Biochemist: The target is coenzyme PQQ synthesis protein D (PqqD) from Cyanophyceae: MTSSLKLQIPDHIVYQDIDGELVLLDLNQGVYYGLKDVGKRCWELIAENHDRAGIIEAVAQEYDVSPELLISDLDALFADFTSKGLVTIAE

The starting nanobody, numbered sequentially along its chain, is: EVQLVESGGGLVQPGGSLRLSCAASGGTGSIKHMGWFRQAPGKEREFVAAIYVSSGGTAYADSVKGRFTISADNSKNTAYLQMNSLKPEDTAVYYCAKLGQTPYGDWGQGTLVTVSS

Predicted starting complex, target first:
Amino acid sequence: MTSSLKLQIPDHIVYQDIDGELVLLDLNQGVYYGLKDVGKRCWELIAENHDRAGIIEAVAQEYDVSPELLISDLDALFADFTSKGLVTIAE
Amino acid sequence: EVQLVESGGGLVQPGGSLRLSCAASGGTGSIKHMGWFRQAPGKEREFVAAIYVSSGGTAYADSVKGRFTISADNSKNTAYLQMNSLKPEDTAVYYCAKLGQTPYGDWGQGTLVTVSS
């Protein structure tokens, strides 16, 4: 049983919903990213302080996806967010 | 509660320049992040530029890098967008916004920029 991972958004990351796309801005690095669909939903749940288990459960209930593919895809997404400095690991 | 007023839009020829201003008033606390977005006819609104007012940190959309410069005057709660080397594809309504850690920012009413010969 893996412990439940929790991610935090650093203070220098800001974001804005633009006609259904969430634009993330890292003004320390001068870069931006766009999120839609499941990626956007995951970001919103991270911002609402849900942990990994809670995010997977919420997305599984809201989207028609196989649980195995969902877990793999979401873990890849969390790793991508972390590697880009968009989130940090809390606990 | 925060009121944002854009100005400086207009008609300009390709290759020309315009400077947009966004003055913020009202609300509580200082404004930390301001940004510019635009919406061309028939297209979705897109990110243009943003600034972290206290540090001067900035980000730009790839389509405007090297041509547009965002700046801020902290004493006036105002952000500026200097637009140089304007192209017809820059034609849009330009909106300023107060940014934060919520998807719901405060928006201005927009100022129209038309780049046409």
């Amino acid at each position: 049983m893996t412990s439940s991972l929790k991610l935090q958004i650093p203070d220098h990351i800001v974001y804005q919903d633009i006609d259904g796309e969430l634009v993330l801005l890292d003004l320390n690095q001068g870069v931006y990213y766009g999120l839609k669909d499941v990626g956007k939903r995951c970001w919103e749940l991270i911002a609402e302080n849900h942990d990994r288990a809670g995010i997977i459960e919420a997305v599984a209930q809201e989207y028609d996806v196989s649980p195995e593919l969902l877990i793999s895809d979401l873990d890849a997404l969390f790793a991508d967010f972390t590697s880009k400095g968009l989130v940090t690991i809390a606990e | 509660e925060v009121q944002l007023v854009e100005s400086g839009g207009g008609l300009v020829q390709p290759g020309g320049s315009l400077r947009l201003s966004c003055a913020a008033s009202g609300g509580t606390g200082s404004i930390k992040h301001m940004g510019w977005f635009r919406q061309a006819p028939g297209k979705e609104r897109e990110f243009v530029a943003a600034i972290y007012v206290s540090s001067g940190g900035t980000a730009y959309a790839d389509s405007v890098k090297g041509r547009f410069t965002i700046s801020a005057d902290n004493s006036k709660n105002t952000a500026y967008l200097q637009m140089n080397s304007l192209k017809p594809e820059d034609t849009a309504v330009y909106y300023c916004a107060k940014l934060g850690q919520t998807p719901y920012g405060d928006w201005g009413q927009g100022t129209l920029v038309t780049v046409s010969s």

Structural biologist: Every structure and outcome we discuss comes from computation, with no affinity measured.

Biochemist: How does the nanobody fare with p.Tyr52Phe in CDR2 and p.Pro103Ser in CDR3?

Structural biologist: It scores far below the parent, meaning the best design so far. The parent's Tyr52 rests on target Leu27, while Pro103 lies against target Tyr15 and Asp17 and forms backbone hydrogen bonds with Gln16 and Asp17. The mutant has no reliable docking, and either substitution could be responsible.

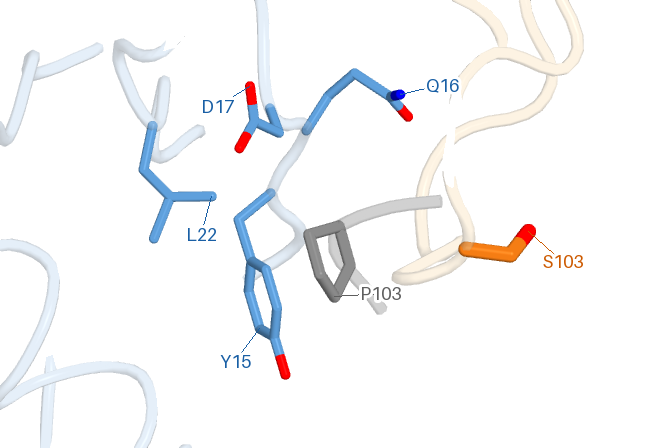
Overlay of p.Pro103Ser on the parent's pose near Tyr15, Gln16, Asp17 and Leu22, with old side chains gray, new ones orange and target residues blue throughout the close-ups. These views use one predicted model apiece and draw its polar contacts as dashes; only those that persist from model to model count as bonds in the text.

Biochemist: What about p.Gly57Tyr, in CDR2?

Structural biologist: That is predicted to bind worse. Gly57 only grazes target Leu27, and with tyrosine the placement becomes uncertain. The ring may not fit, or the loop may need glycine's flexibility.

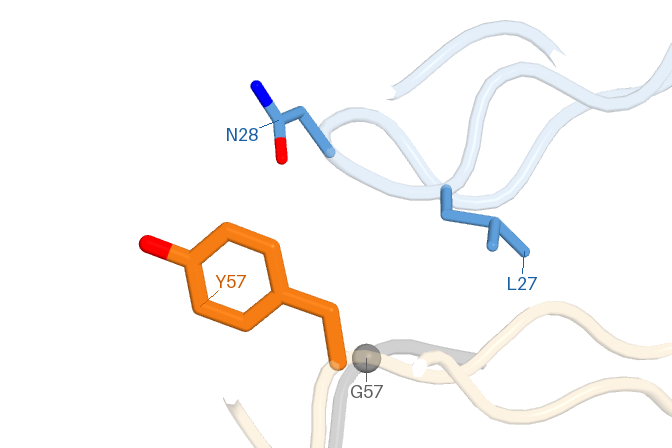
The p.Gly57Tyr substitution beside target Leu27 and Asn28.

Biochemist: And p.Ala59Gln in CDR2 with p.Pro103Arg?

Structural biologist: The pair scores far below the parent. Ala59 sits against target Gly30, and Pro103 against the strand carrying Tyr15. Two compact side chains become long and polar, which might disrupt those close fits, but no dependable complex emerges to show how.

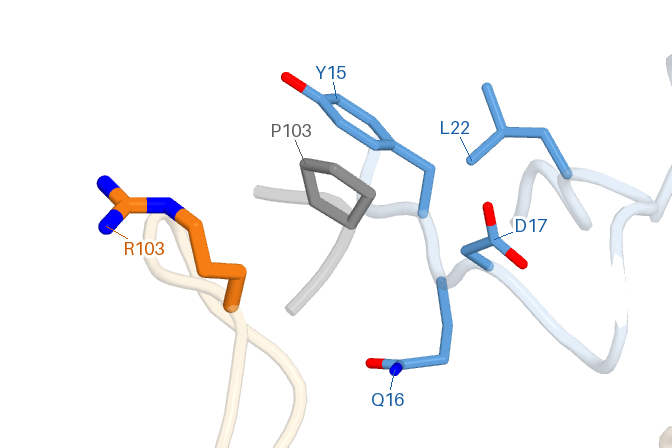
Overlay of p.Pro103Arg on the parent's pose near target Tyr15, Gln16, Asp17 and Leu22.

Biochemist: Suppose we combine p.His33Val in CDR1 with p.Leu99Gln in CDR3.

Structural biologist: Predicted binding is much worse, with no settled pose. Both original residues touch target Val14, and His33 also reaches Leu27. Removing a ring and putting an amide beside that hydrophobic patch plausibly leaves it poorly covered.

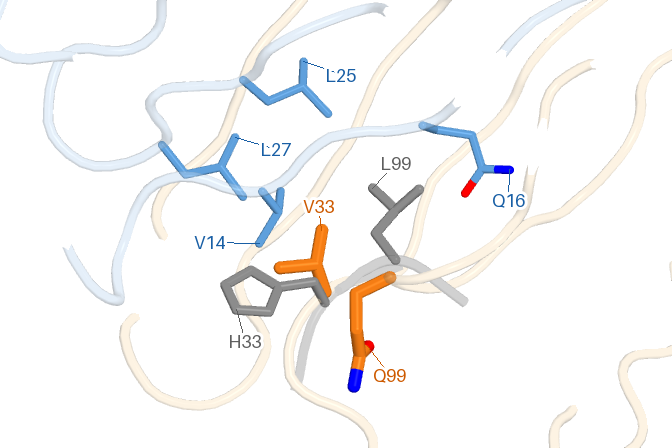
Overlay of p.His33Val and p.Leu99Gln on the parent's pose near target Val14, Gln16, Leu25 and Leu27.

Biochemist: What does p.Tyr104Asn do in CDR3?

Structural biologist: It scores above the parent and takes its place. Tyrosine and asparagine both just brush target Gln16, and the nanobody's Pro103 actually loses its packing on Tyr15, so the contacts don't explain the gain.

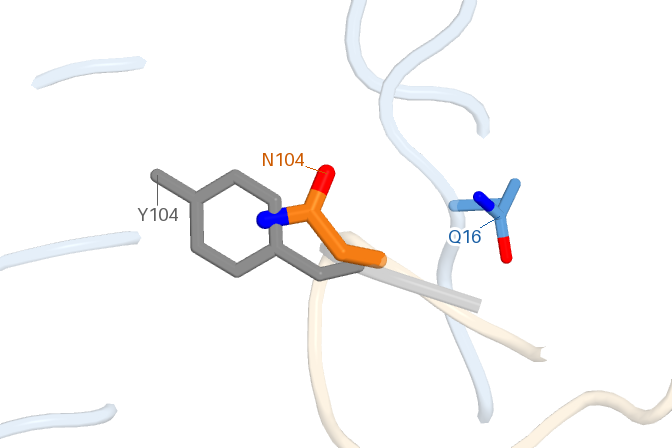
The p.Tyr104Asn substitution beside target Gln16.

Biochemist: With Asn104 in place, how is p.Tyr52Phe alone?

Structural biologist: It is predicted to bind worse. Phenylalanine still meets target Leu27, but the nanobody's Ala50 no longer packs on that leucine. Removing the hydroxyl may subtly shift how CDR2 sits.

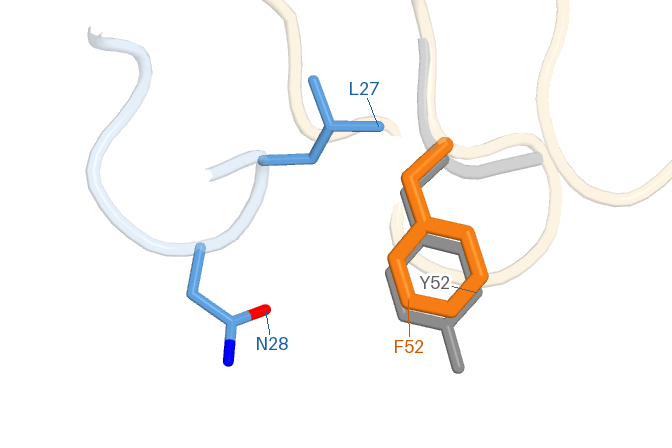
The p.Tyr52Phe substitution near target Leu27 and Asn28.

Biochemist: How about p.His33Tyr together with p.Gly100Ser in CDR3?

Structural biologist: This mutant is predicted to bind better and becomes the parent. Tyr33 keeps histidine's contact with target Val14 and trades the one with Leu27 for a hydrogen bond to the backbone of Asp11. Ser100 retains glycine's main-chain bond to target Tyr15. Tyrosine's longer reach is an appealing explanation, though neither substitution appears alone.

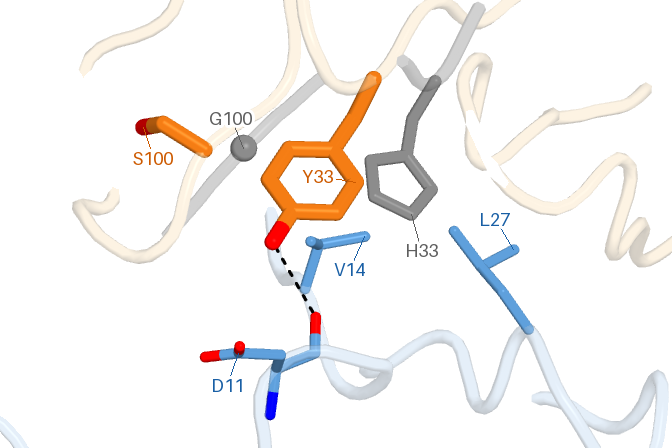
The p.His33Tyr and p.Gly100Ser substitutions with target Asp11, Val14 and Leu27.

Biochemist: What happens with p.Ala97Trp and p.Leu99Ile, both in CDR3?

Structural biologist: They score far below the parent, without a trustworthy pose. Ala97 is at the fringe of target Gln16, and Leu99 packs on Val14 and Gln16. Tryptophan adds considerable bulk and isoleucine branches closer to the backbone, so either might spoil the fit.

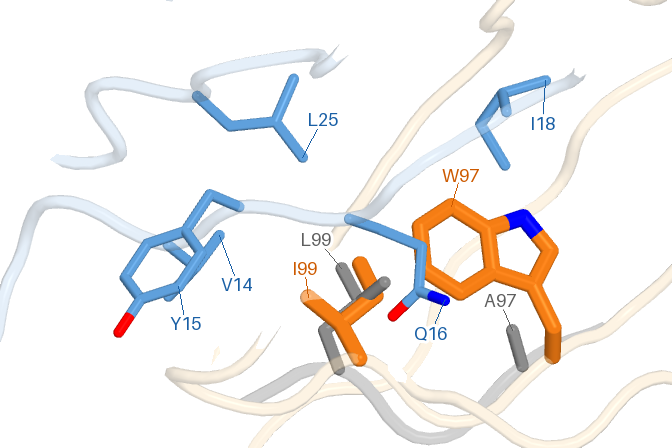
The p.Leu99Ile and p.Ala97Trp substitutions near target Val14, Tyr15, Gln16, Ile18 and Leu25.

Biochemist: And p.Ala50Asn in CDR2 with p.Leu99Asn?

Structural biologist: Predicted binding is far worse, and the docking is unresolved. The parent's Ala50 lightly touches target Leu25 and Leu27, and Leu99 covers Val14. Amides facing these hydrocarbons would probably give up water without finding good hydrogen-bond partners.

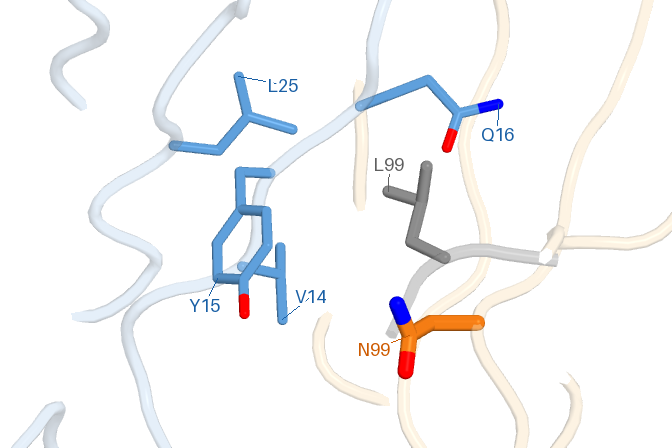
Overlay of p.Leu99Asn on the parent's pose near target Val14, Tyr15, Gln16 and Leu25.

Biochemist: Where does p.Ala97Gln plus p.Ser100Tyr land?

Structural biologist: It scores below the parent. Gln97, like alanine, hardly meets target Gln16, and Tyr100 keeps only the backbone bond to Tyr15. The loop's contacts shift: Pro103 packs on target Tyr15 and Gln16, and Asn104 takes over Gly105's hydrogen bond to Gln16. None of that clearly accounts for the drop.

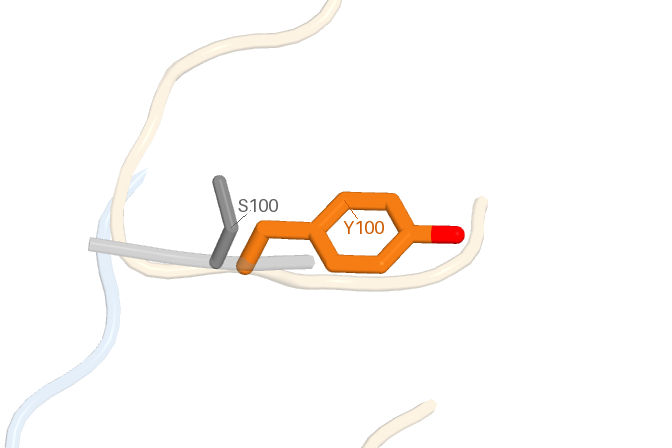
The p.Ser100Tyr substitution, with no target residue near enough to draw.

Biochemist: What about p.Gly57Trp with p.Gln101Tyr in CDR3?

Structural biologist: That scores far below the parent, with no credible placement. The parent's Gln101 hydrogen-bonds to the backbone of target Pro10 and Ile13, and both packs and bonds with Tyr15. Tyrosine cannot reproduce an amide's bonding pattern. However, a ring replacing Gly57, beside Leu27, is already unfavorable alone, so the blame may be shared.

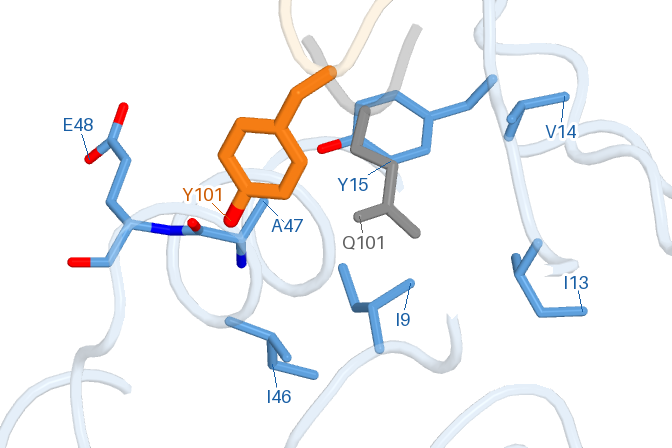
Overlay of p.Gln101Tyr on the parent's pose among target Ile9, Ile13, Val14, Tyr15, Ile46, Ala47 and Glu48.

Biochemist: What if we add positive charge with p.Tyr52Arg and p.Ser100Lys?

Structural biologist: The mutant scores about level with the parent, which stays. Arg52 keeps target Leu27, gives up tyrosine's packing on His12 and hydrogen-bonds to Asn28. Lys100 preserves the bond to Tyr15, a backbone interaction that many side chains can support.

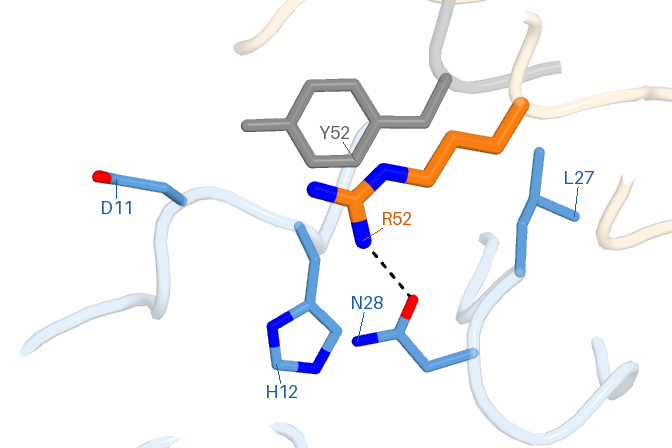
The p.Tyr52Arg substitution near target Asp11, His12, Leu27 and Asn28.

Biochemist: How does p.Ala50Trp do?

Structural biologist: It is predicted to bind far worse. Alanine's light contact with target Leu25 and Leu27 gives way to a complex that can't be placed with confidence. The space there is probably too shallow for an indole, however hydrophobic the surroundings.

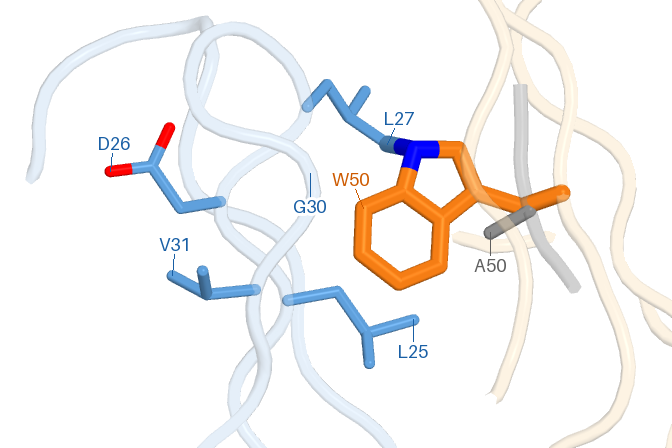
The p.Ala50Trp substitution near target Leu25, Asp26, Leu27, Gly30 and Val31.

Biochemist: And the neighboring pair p.Pro103Asn and p.Asn104Asp?

Structural biologist: Predicted binding is essentially unchanged, so the parent stands. Pro103 by now only skims the target, whereas Asn103 packs on Tyr15 and hydrogen-bonds to the backbone of Asp17. Meanwhile Asp104 has no stable contact, Gln101 stops packing on Tyr15, and Gly105 loses its bond to Gln16. Gains and losses may cancel.

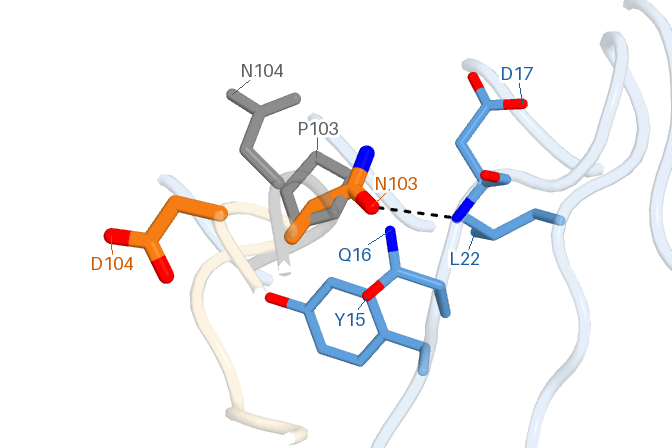
The p.Pro103Asn and p.Asn104Asp substitutions near target Tyr15, Gln16, Asp17 and Leu22.

Biochemist: What comes of p.Tyr33Arg with p.Leu99Thr?

Structural biologist: They score far below the parent and yield no reliable pose. Tyr33 bonds to target Asp11 and shares Val14 with Leu99. A charged chain and a small polar residue presumably make a poor cover for that valine.

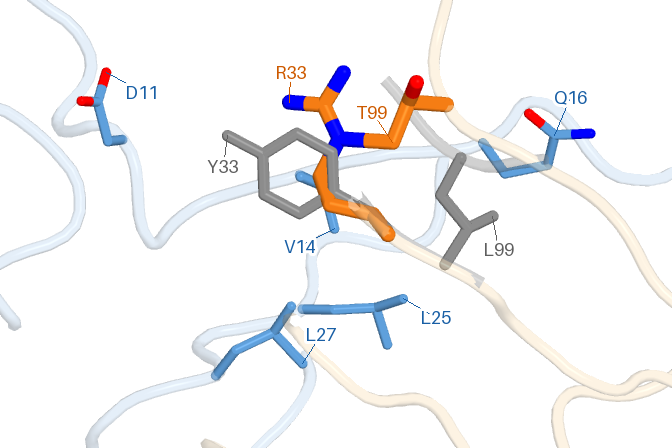
Overlay of p.Tyr33Arg and p.Leu99Thr on the parent's pose near target Asp11, Val14, Gln16, Leu25 and Leu27.

Biochemist: Suppose p.Pro103Asn is paired with p.Thr102Tyr, also in CDR3.

Structural biologist: That is predicted to bind much worse. Both positions go from glancing contacts to backbone hydrogen bonds with target Tyr15. Gln101 exchanges packing on Tyr15 for Val14 and gains a bond to Ile9, while Asn104 bonds to Asp17. The loop seems to sit differently despite these new bonds. Since Asn103 is tolerated alongside Asp104, suspicion falls on Tyr102, though it isn't isolated.

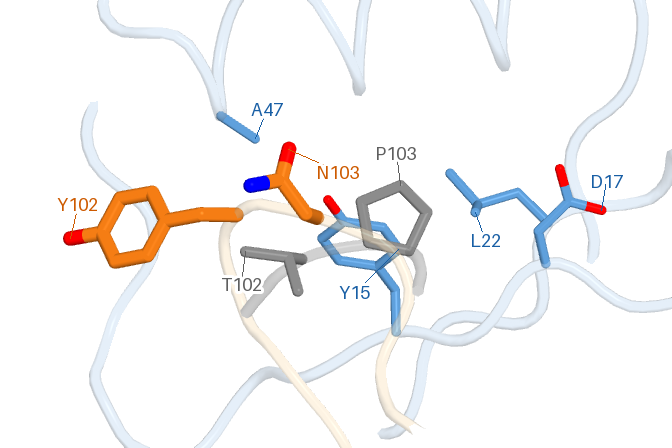
The p.Pro103Asn and p.Thr102Tyr substitutions near target Tyr15, Asp17, Leu22 and Ala47.

Biochemist: How does p.Asn104Leu compare?

Structural biologist: It scores far below the parent. Leu104 gains a backbone bond to target Gln16, and Pro103 packs on Tyr15, but Gly105 and framework Phe37 both lose their hold on Gln16. With leucine and tyrosine each scoring below asparagine, I infer that this position prefers something small and polar.

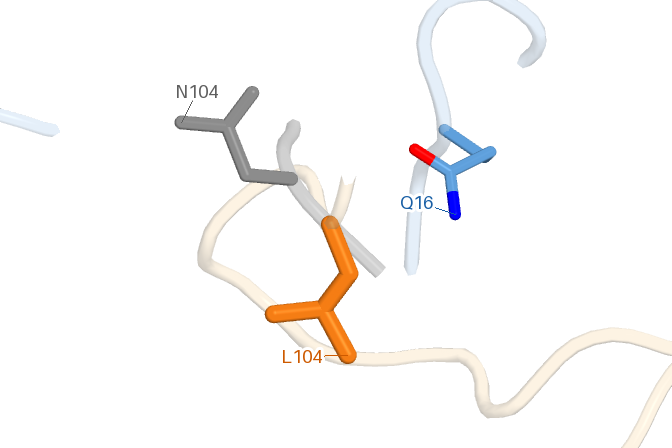
The p.Asn104Leu substitution beside target Gln16.

Biochemist: What about p.Ala59Ser with p.Gly105Thr in CDR3?

Structural biologist: Predicted binding is far worse. Ser59 stays against target Gly30 and adds a hydrogen bond to its backbone, and the nanobody's Ala61 picks up Tyr32. Thr105, though, loses glycine's bond to Gln16 and makes no lasting contact. That bond can disappear elsewhere with little net cost, so strain from replacing glycine may matter more.

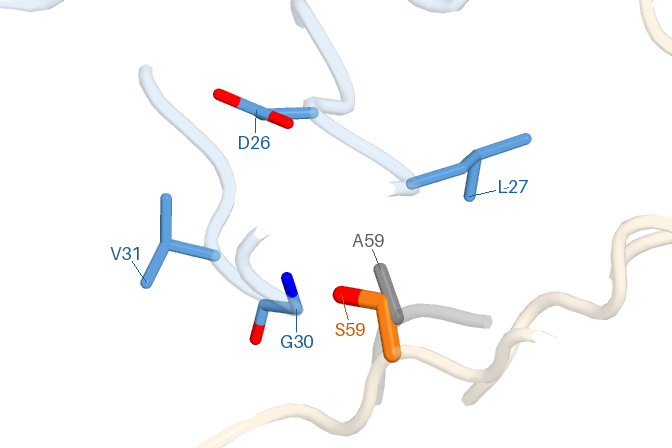
The p.Ala59Ser substitution near target Asp26, Leu27, Gly30 and Val31.

Biochemist: And p.Tyr52Asp with p.Pro103Leu?

Structural biologist: The mutant scores above the parent and replaces it. Asp52 keeps target Leu27 while losing His12. Where proline made only faint contacts, Leu103 packs on target Tyr15, Leu22 and the helix residue Glu44. Filling that partly hydrophobic spot could explain the gain, but the two substitutions aren't separated.

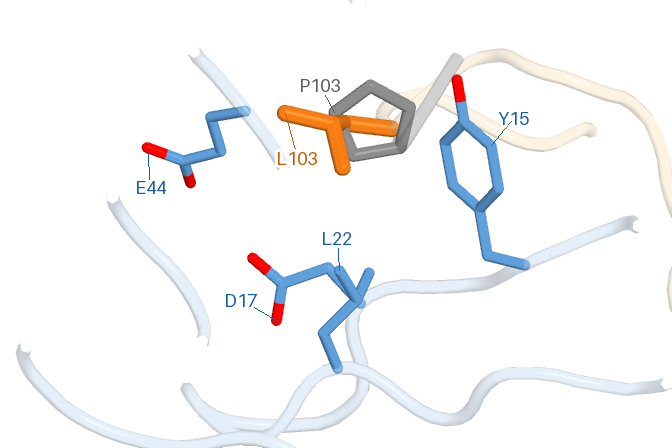
The p.Pro103Leu substitution near target Tyr15, Asp17, Leu22 and Glu44.

Biochemist: Which design comes out best overall?

Structural biologist: That one, carrying p.His33Tyr, p.Tyr52Asp, p.Gly100Ser, p.Pro103Leu and p.Tyr104Asn. It is predicted to bind far better than the start, with a confidently modelled interface.

Its sequence is: EVQLVESGGGLVQPGGSLRLSCAASGGTGSIKYMGWFRQAPGKEREFVAAIDVSSGGTAYADSVKGRFTISADNSKNTAYLQMNSLKPEDTAVYYCAKLSQTLNGDWGQGTLVTVSS

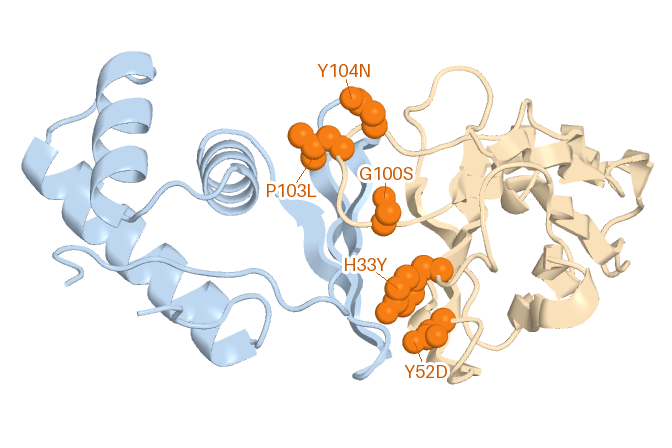
The whole final complex, with the target pale blue, the nanobody pale orange and side chains that differ from the start as orange spheres.

Biochemist: So what does this target want from a binder?

Structural biologist: The predictions favor close coverage of its strand from Val14 to Ile18. Ser100 pairs with the backbone of Tyr15, Gln101's amide reaches Pro10 and Ile13, and Leu103 lies across Tyr15, Leu22 and Glu44. Leu99 and Tyr33 cover Val14, with Tyr33 now touching Leu27 rather than bonding to Asp11. Framework aromatics supply more packing: Phe37 and Trp107 on target Gln16 and Ile18, and Phe47 on Val23, Leu25 and Tyr32. Arg45's backbone bonds to target Asp19.

Around target Leu25, Leu27 and Gly30, the predictions favor small residues at nanobody positions 50, 57 and 59, while position 52 accepts either charge in the pairs tried. Position 104 does best small and polar. Avoid large rings at 50 and 57 and leucine at 104, and be wary of replacing Leu99, Gln101 or Gly105, although the evidence on those three comes only from double mutants.